Interviewer: What surface does this minibinder cover?

Designer: A stretch of helices and an adjoining loop on a Streptomyces EcoEI R protein C-terminal domain-containing protein. The binder lays two helices and their connecting loop across it. All structures and outcomes here come from computation, not from measured affinities.

Interviewer: The target sequence is: MPEQNESGHKLAGRLYATMRVLKSLTEPSGPKPAGDEELTGQDSPRERVQALKLDLFNDLVATVQKGRHAKAVDEMFRAMPALVPRQSVAFDKNLGERGLAEFNAGYRAQLADLKEAFPELVE

The starting binder is: MSDEERKRLEKARKRLKRKLRYYRKLIERAKKDGGYSPSIIAFLKQLADDLQKEIVKLEEILEKSS

What happens with binder Tyr22 to Phe and Tyr36 to Arg?

Designer: That design is a far poorer predicted binder. Phe22 rests against target Arg78, but in the loop Arg36 brings a positive charge beside target Arg86, and binder Ser37 loses hydrogen bonds to target Gln87 and Ser88. Repulsion is plausible, though neither substitution is isolated.

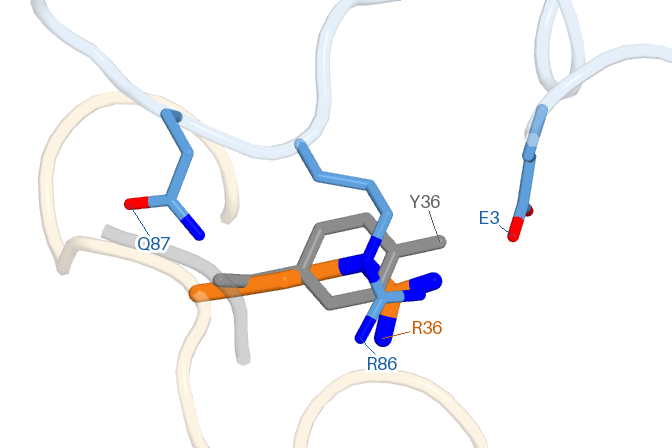
Tyr36 to Arg near target Arg86 and Gln87, with the old side chain gray, the new orange and target residues blue. The close-ups each come from a single predicted structure, whose polar contacts are dashed; only those that persist from model to model count as bonds in the text.

Interviewer: And Glu54 to Asp, in the second helix?

Designer: Predicted binding is about the same. The shorter acid no longer sits close to the like charge of target Asp55 and still touches Phe57, but loses Asn58. The starting design remains the baseline.

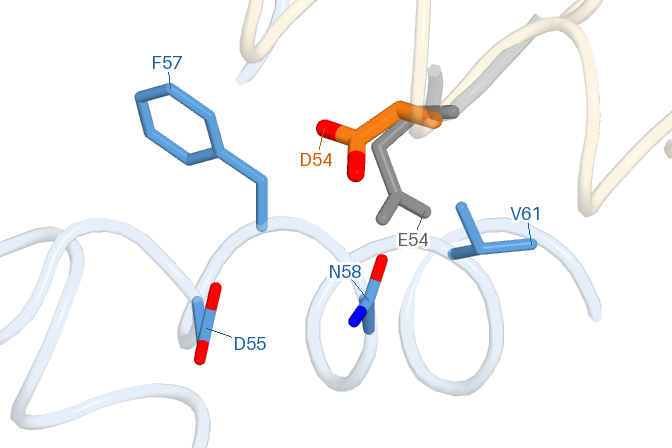
Glu54 to Asp near target Asp55, Phe57 and Asn58.

Interviewer: What about Ile40 to His with Glu54 to Thr?

Designer: This is a much poorer predicted binder. Ile40, early in the second helix, lies against target Arg86, Gln87, Ser88 and Phe91. The more polar histidine reaches only Val84 and Arg86, and the binder loop loses hydrogen bonds to the target. Thr54 keeps target Phe57, so I suspect the histidine more.

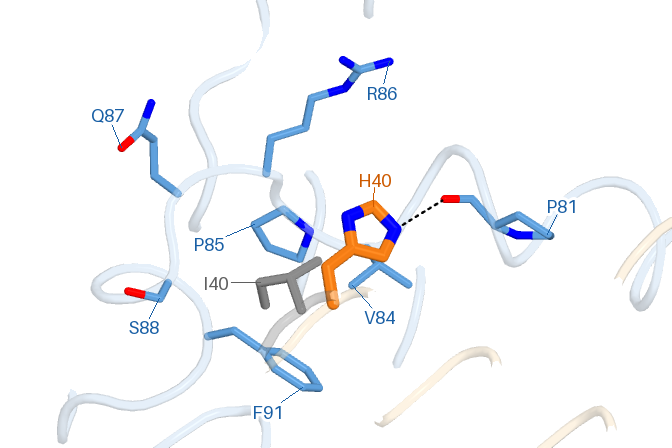
Ile40 to His among target Val84, Arg86, Gln87, Ser88 and Phe91.

Interviewer: Phe43 to Leu and Leu47 to Ala?

Designer: A far poorer predicted binder results. Phe43 sits among target Arg46, Val49, Val84 and Phe91, while Leu47 meets target Met80. Shrinking both probably leaves hydrophobic surface uncovered, but the variant cannot be placed reliably.

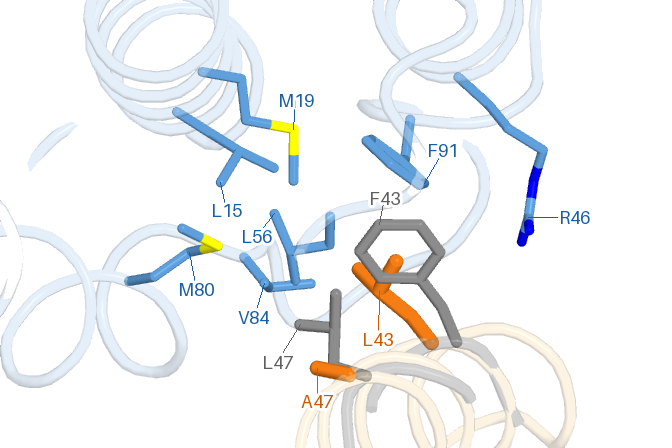
Phe43 to Leu and Leu47 to Ala, overlaid on the baseline pose near target Met80, Val84 and Phe91.

Interviewer: How about Leu9 to Met with Phe43 to Met?

Designer: Again a far poorer predicted binder, with no dependable placement. Leu9, in the first helix, touches target Gln65 in the baseline. Both designs lacking the ring at 43 suffer, which suggests it matters, although each carries another substitution.

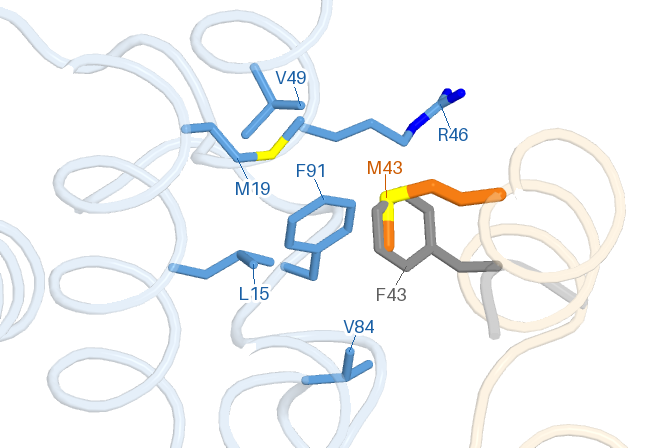
Phe43 to Met near target Arg46, Val49, Val84 and Phe91.

Interviewer: What does Ser37 to Glu do in the loop?

Designer: It makes a better predicted binder and becomes the baseline. Serine's side-chain hydrogen bonds go, but glutamate keeps the backbone bond to target Arg86 and still lies against Gln87 and Ser88. Elsewhere, binder Leu16 and Glu54 gain target Leu60, and binder Leu26 gains Ala82. The local contacts don't explain the gain; the binder may settle differently.

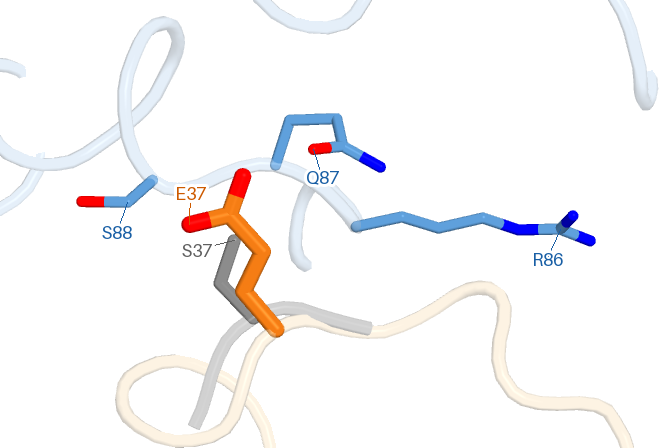
Ser37 to Glu beside target Arg86, Gln87 and Ser88.

Interviewer: On that baseline, Arg8 to Met and Leu51 to Ile?

Designer: The pair gives a much poorer predicted binder. Met8 touches target Gln65 and Lys66 but cannot donate arginine's hydrogen bond to the Gln65 backbone. Ile51 meets target Phe57 as leucine does, though its branching suits a helix less well. Either could contribute.

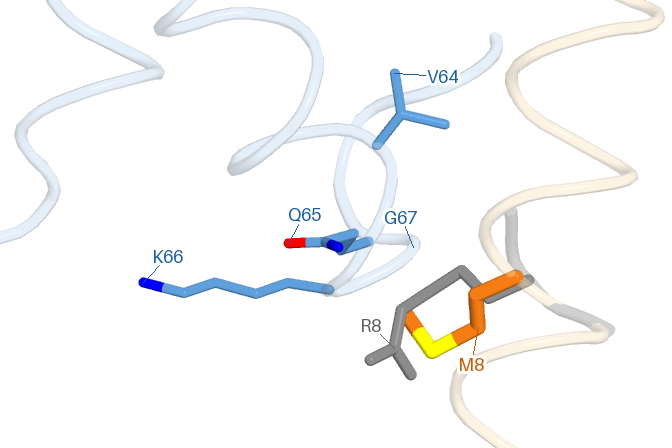
Arg8 to Met near target Gln65 and Lys66, with the old binder overlaid on the new pose.

Interviewer: Asp50 to Gly?

Designer: That is a far poorer predicted binder. Asp50 forms a salt bridge with target Lys53 and leans on Phe57; glycine loses the bridge and hardly reaches the ring. Its flexibility may also loosen the second helix.

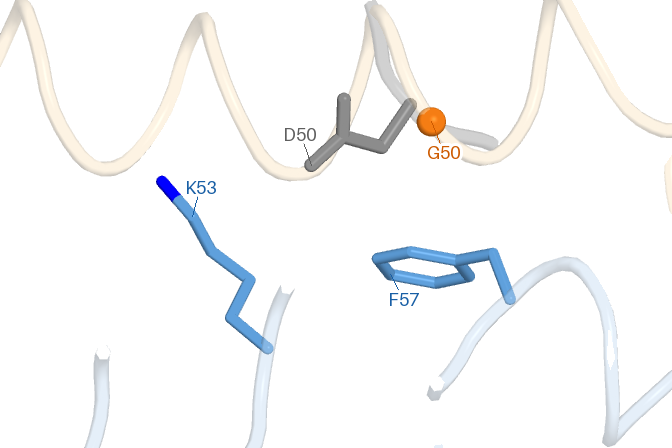
Asp50 to Gly beside target Lys53 and Phe57.

Interviewer: What of Glu37 to Pro with Leu58 to Tyr?

Designer: It is a much poorer predicted binder, and its position on the target is uncertain. Proline restricts the backbone and lacks an amide hydrogen, so it might disrupt pairing with target Arg86. Tyrosine might crowd the spot where Leu58 meets target Val61.

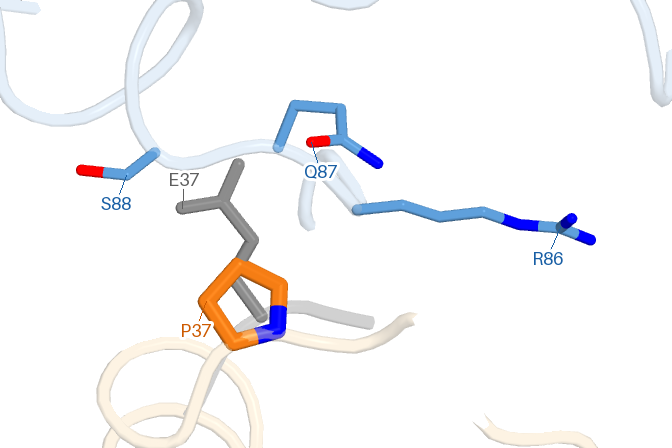
Glu37 to Pro, overlaid on the baseline pose beside target Arg86, Gln87 and Ser88.

Interviewer: And Ala42 to Gly?

Designer: The design is a poorer predicted binder. Neither residue makes steady contact with the target, so the effect is presumably indirect, perhaps because glycine supports the second helix less well than alanine.

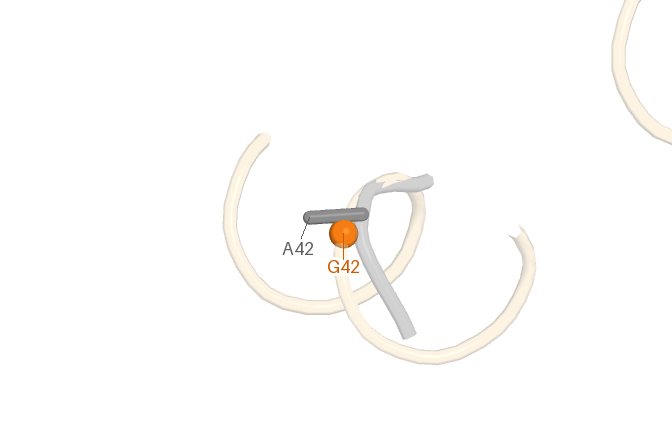
Ala42 to Gly, with no target residue near enough to draw.

Interviewer: In the first helix, Lys19 to Tyr and Tyr23 to Phe?

Designer: Together they give a better predicted binder, and both carry forward. Tyr19 trades lysine's salt bridge with target Asp74 for a hydrogen bond and lies against Val73 and Phe77. Phe23 gives up a hydrogen bond to the target Phe77 backbone but adds Met80 to its contacts with Phe77 and Pro81. This largely nonpolar patch seems to suit aromatic packing, though the credit cannot be divided.

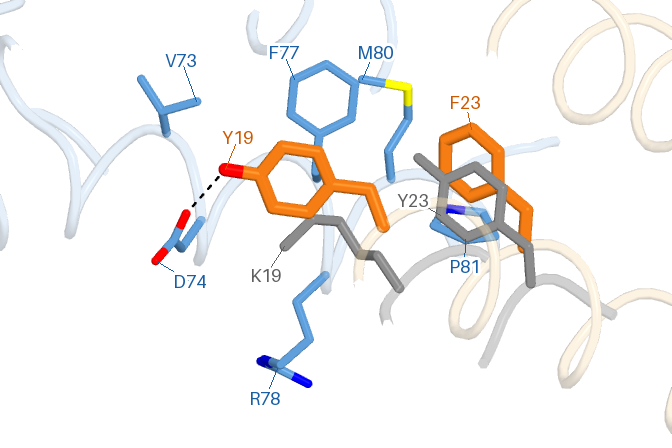
Lys19 to Tyr and Tyr23 to Phe near target Val73, Asp74, Phe77, Met80 and Pro81.

Interviewer: Gly35 to Ala with Leu44 to Ala?

Designer: Predicted binding hardly changes, so the baseline stays. Ala35 loses glycine's backbone hydrogen bond to target Gln87, and Ala44 loses leucine's packing against target Pro81 and Val84. Binder Leu26 now reaches Val84, which may compensate.

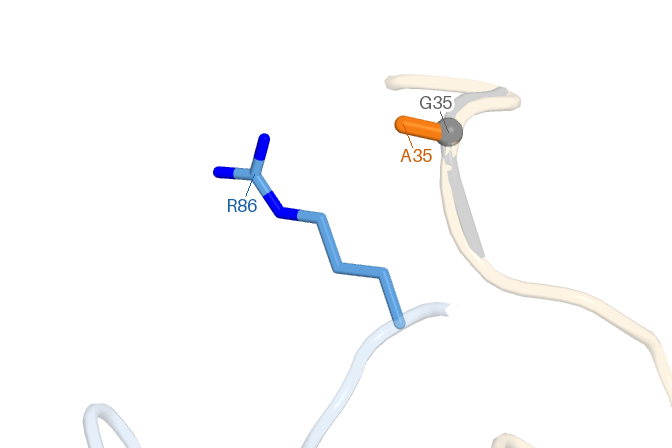
Gly35 to Ala beside target Arg86.

Interviewer: How do Arg8 to Phe and Ile40 to Leu fare?

Designer: They make a comparable predicted binder and are not kept. Phe8 loses the hydrogen bond to target Gln65 and only grazes it, so arginine seems dispensable here. Leu40 retains isoleucine's partners and adds target Val84 and Pro85, consistent with a site suited to aliphatic side chains.

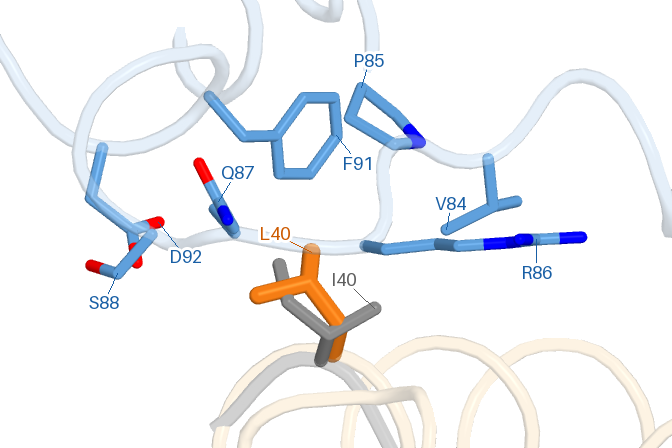
Ile40 to Leu among target Val84, Pro85, Arg86 and Phe91.

Interviewer: Tyr36 to Phe and Leu51 to Tyr?

Designer: This one is a poorer predicted binder. Phe36 keeps the contact with target Arg86. Tyr51 presses on target Phe57 and Phe77 where leucine makes little contact, while binder Phe23 loses Phe77 and binder Ile40 loses Arg86. The larger ring may compete with its neighbor, but that is not isolated.

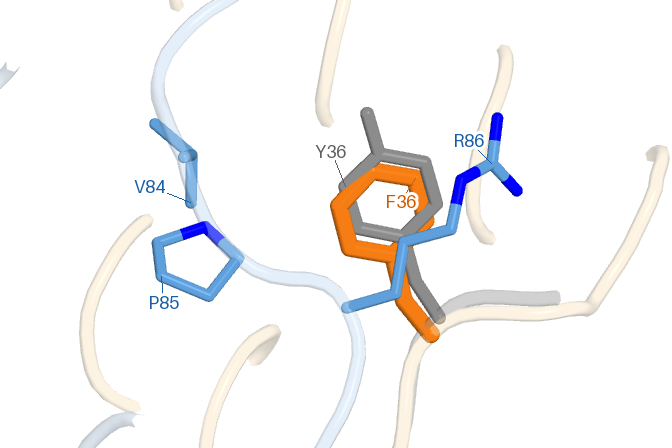
Tyr36 to Phe near target Val84, Pro85 and Arg86.

Interviewer: What about Leu47 to Ile with Asp50 to Ser?

Designer: It is neither a better nor a poorer predicted binder, and the baseline holds. Ile47 largely withdraws from target Lys53, and Ser50 loses the salt bridge to it while keeping Phe57. A new hydrogen bond from binder Gln46 to target Gln50 may offset that.

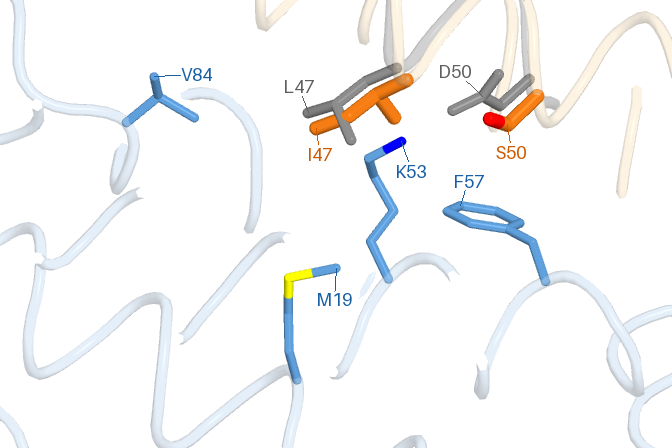
Leu47 to Ile and Asp50 to Ser near target Lys53 and Phe57.

Interviewer: And Asp50 to Asn alone?

Designer: That yields a poorer predicted binder. Asparagine has a similar shape and still touches target Phe57, but cannot form the salt bridge with Lys53. The charge probably helps, although the serine design shows its loss can be tolerated.

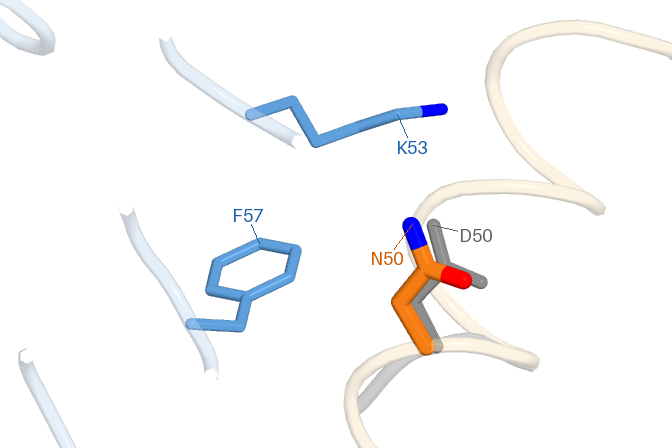
Asp50 to Asn beside target Lys53 and Phe57.

Interviewer: Leu9 to Glu with Arg18 to Tyr?

Designer: The result is a far poorer predicted binder. Glu9 keeps contact with target Gln65 and adds a hydrogen bond, but Tyr18 forfeits arginine's salt bridge with target Asp74. Binder Arg8 and Arg15 also lose hydrogen bonds, so the pair may disturb the first helix's polar anchoring.

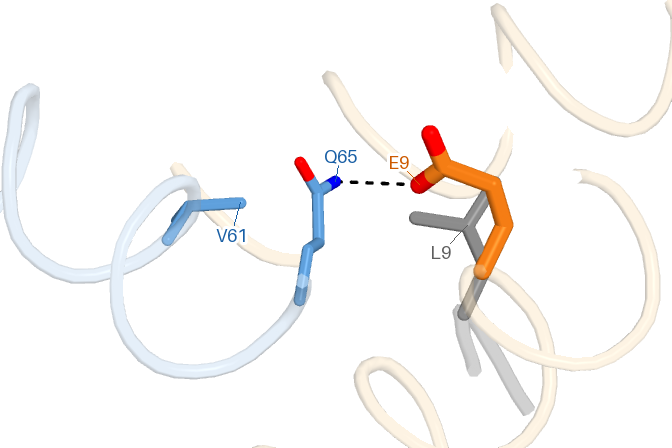
Leu9 to Glu near target Val61 and Gln65.

Interviewer: Which design is best overall?

Designer: The one combining Ser37 to Glu, Lys19 to Tyr and Tyr23 to Phe. It is a far better predicted binder than the start, with a confidently modelled interface.

Its sequence is: MSDEERKRLEKARKRLKRYLRYFRKLIERAKKDGGYEPSIIAFLKQLADDLQKEIVKLEEILEKSS

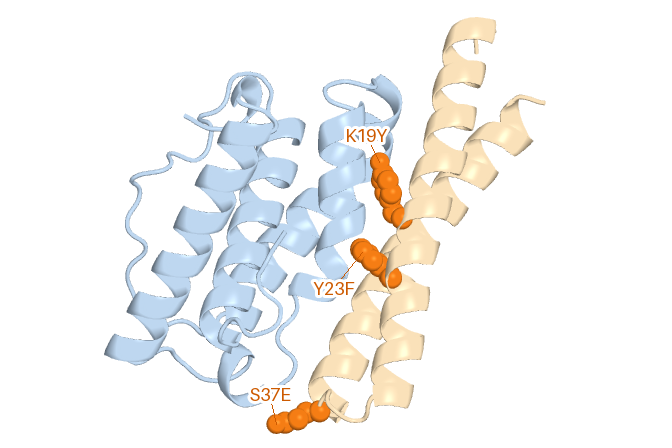
The final complex, with the target pale blue, the binder pale orange and the substituted side chains as orange spheres.

Interviewer: So what does this target want from a binder?

Designer: In the first helix, the predictions favor aromatic Tyr19 and Phe23 over the target's Val73 to Pro81 patch, with binder Arg15 and Arg18 facing target Asp74. In the loop they favor Glu37, its backbone paired with target Arg86. In the second helix they favor an aliphatic residue at 40 and phenylalanine at 43, both against target Phe91, and preferably aspartate at 50 beside target Lys53. They argue against glycine at 42 or 50 and, less certainly because the substitutions come in pairs, against positive charge at 36, proline at 37, histidine at 40 and smaller residues at 43.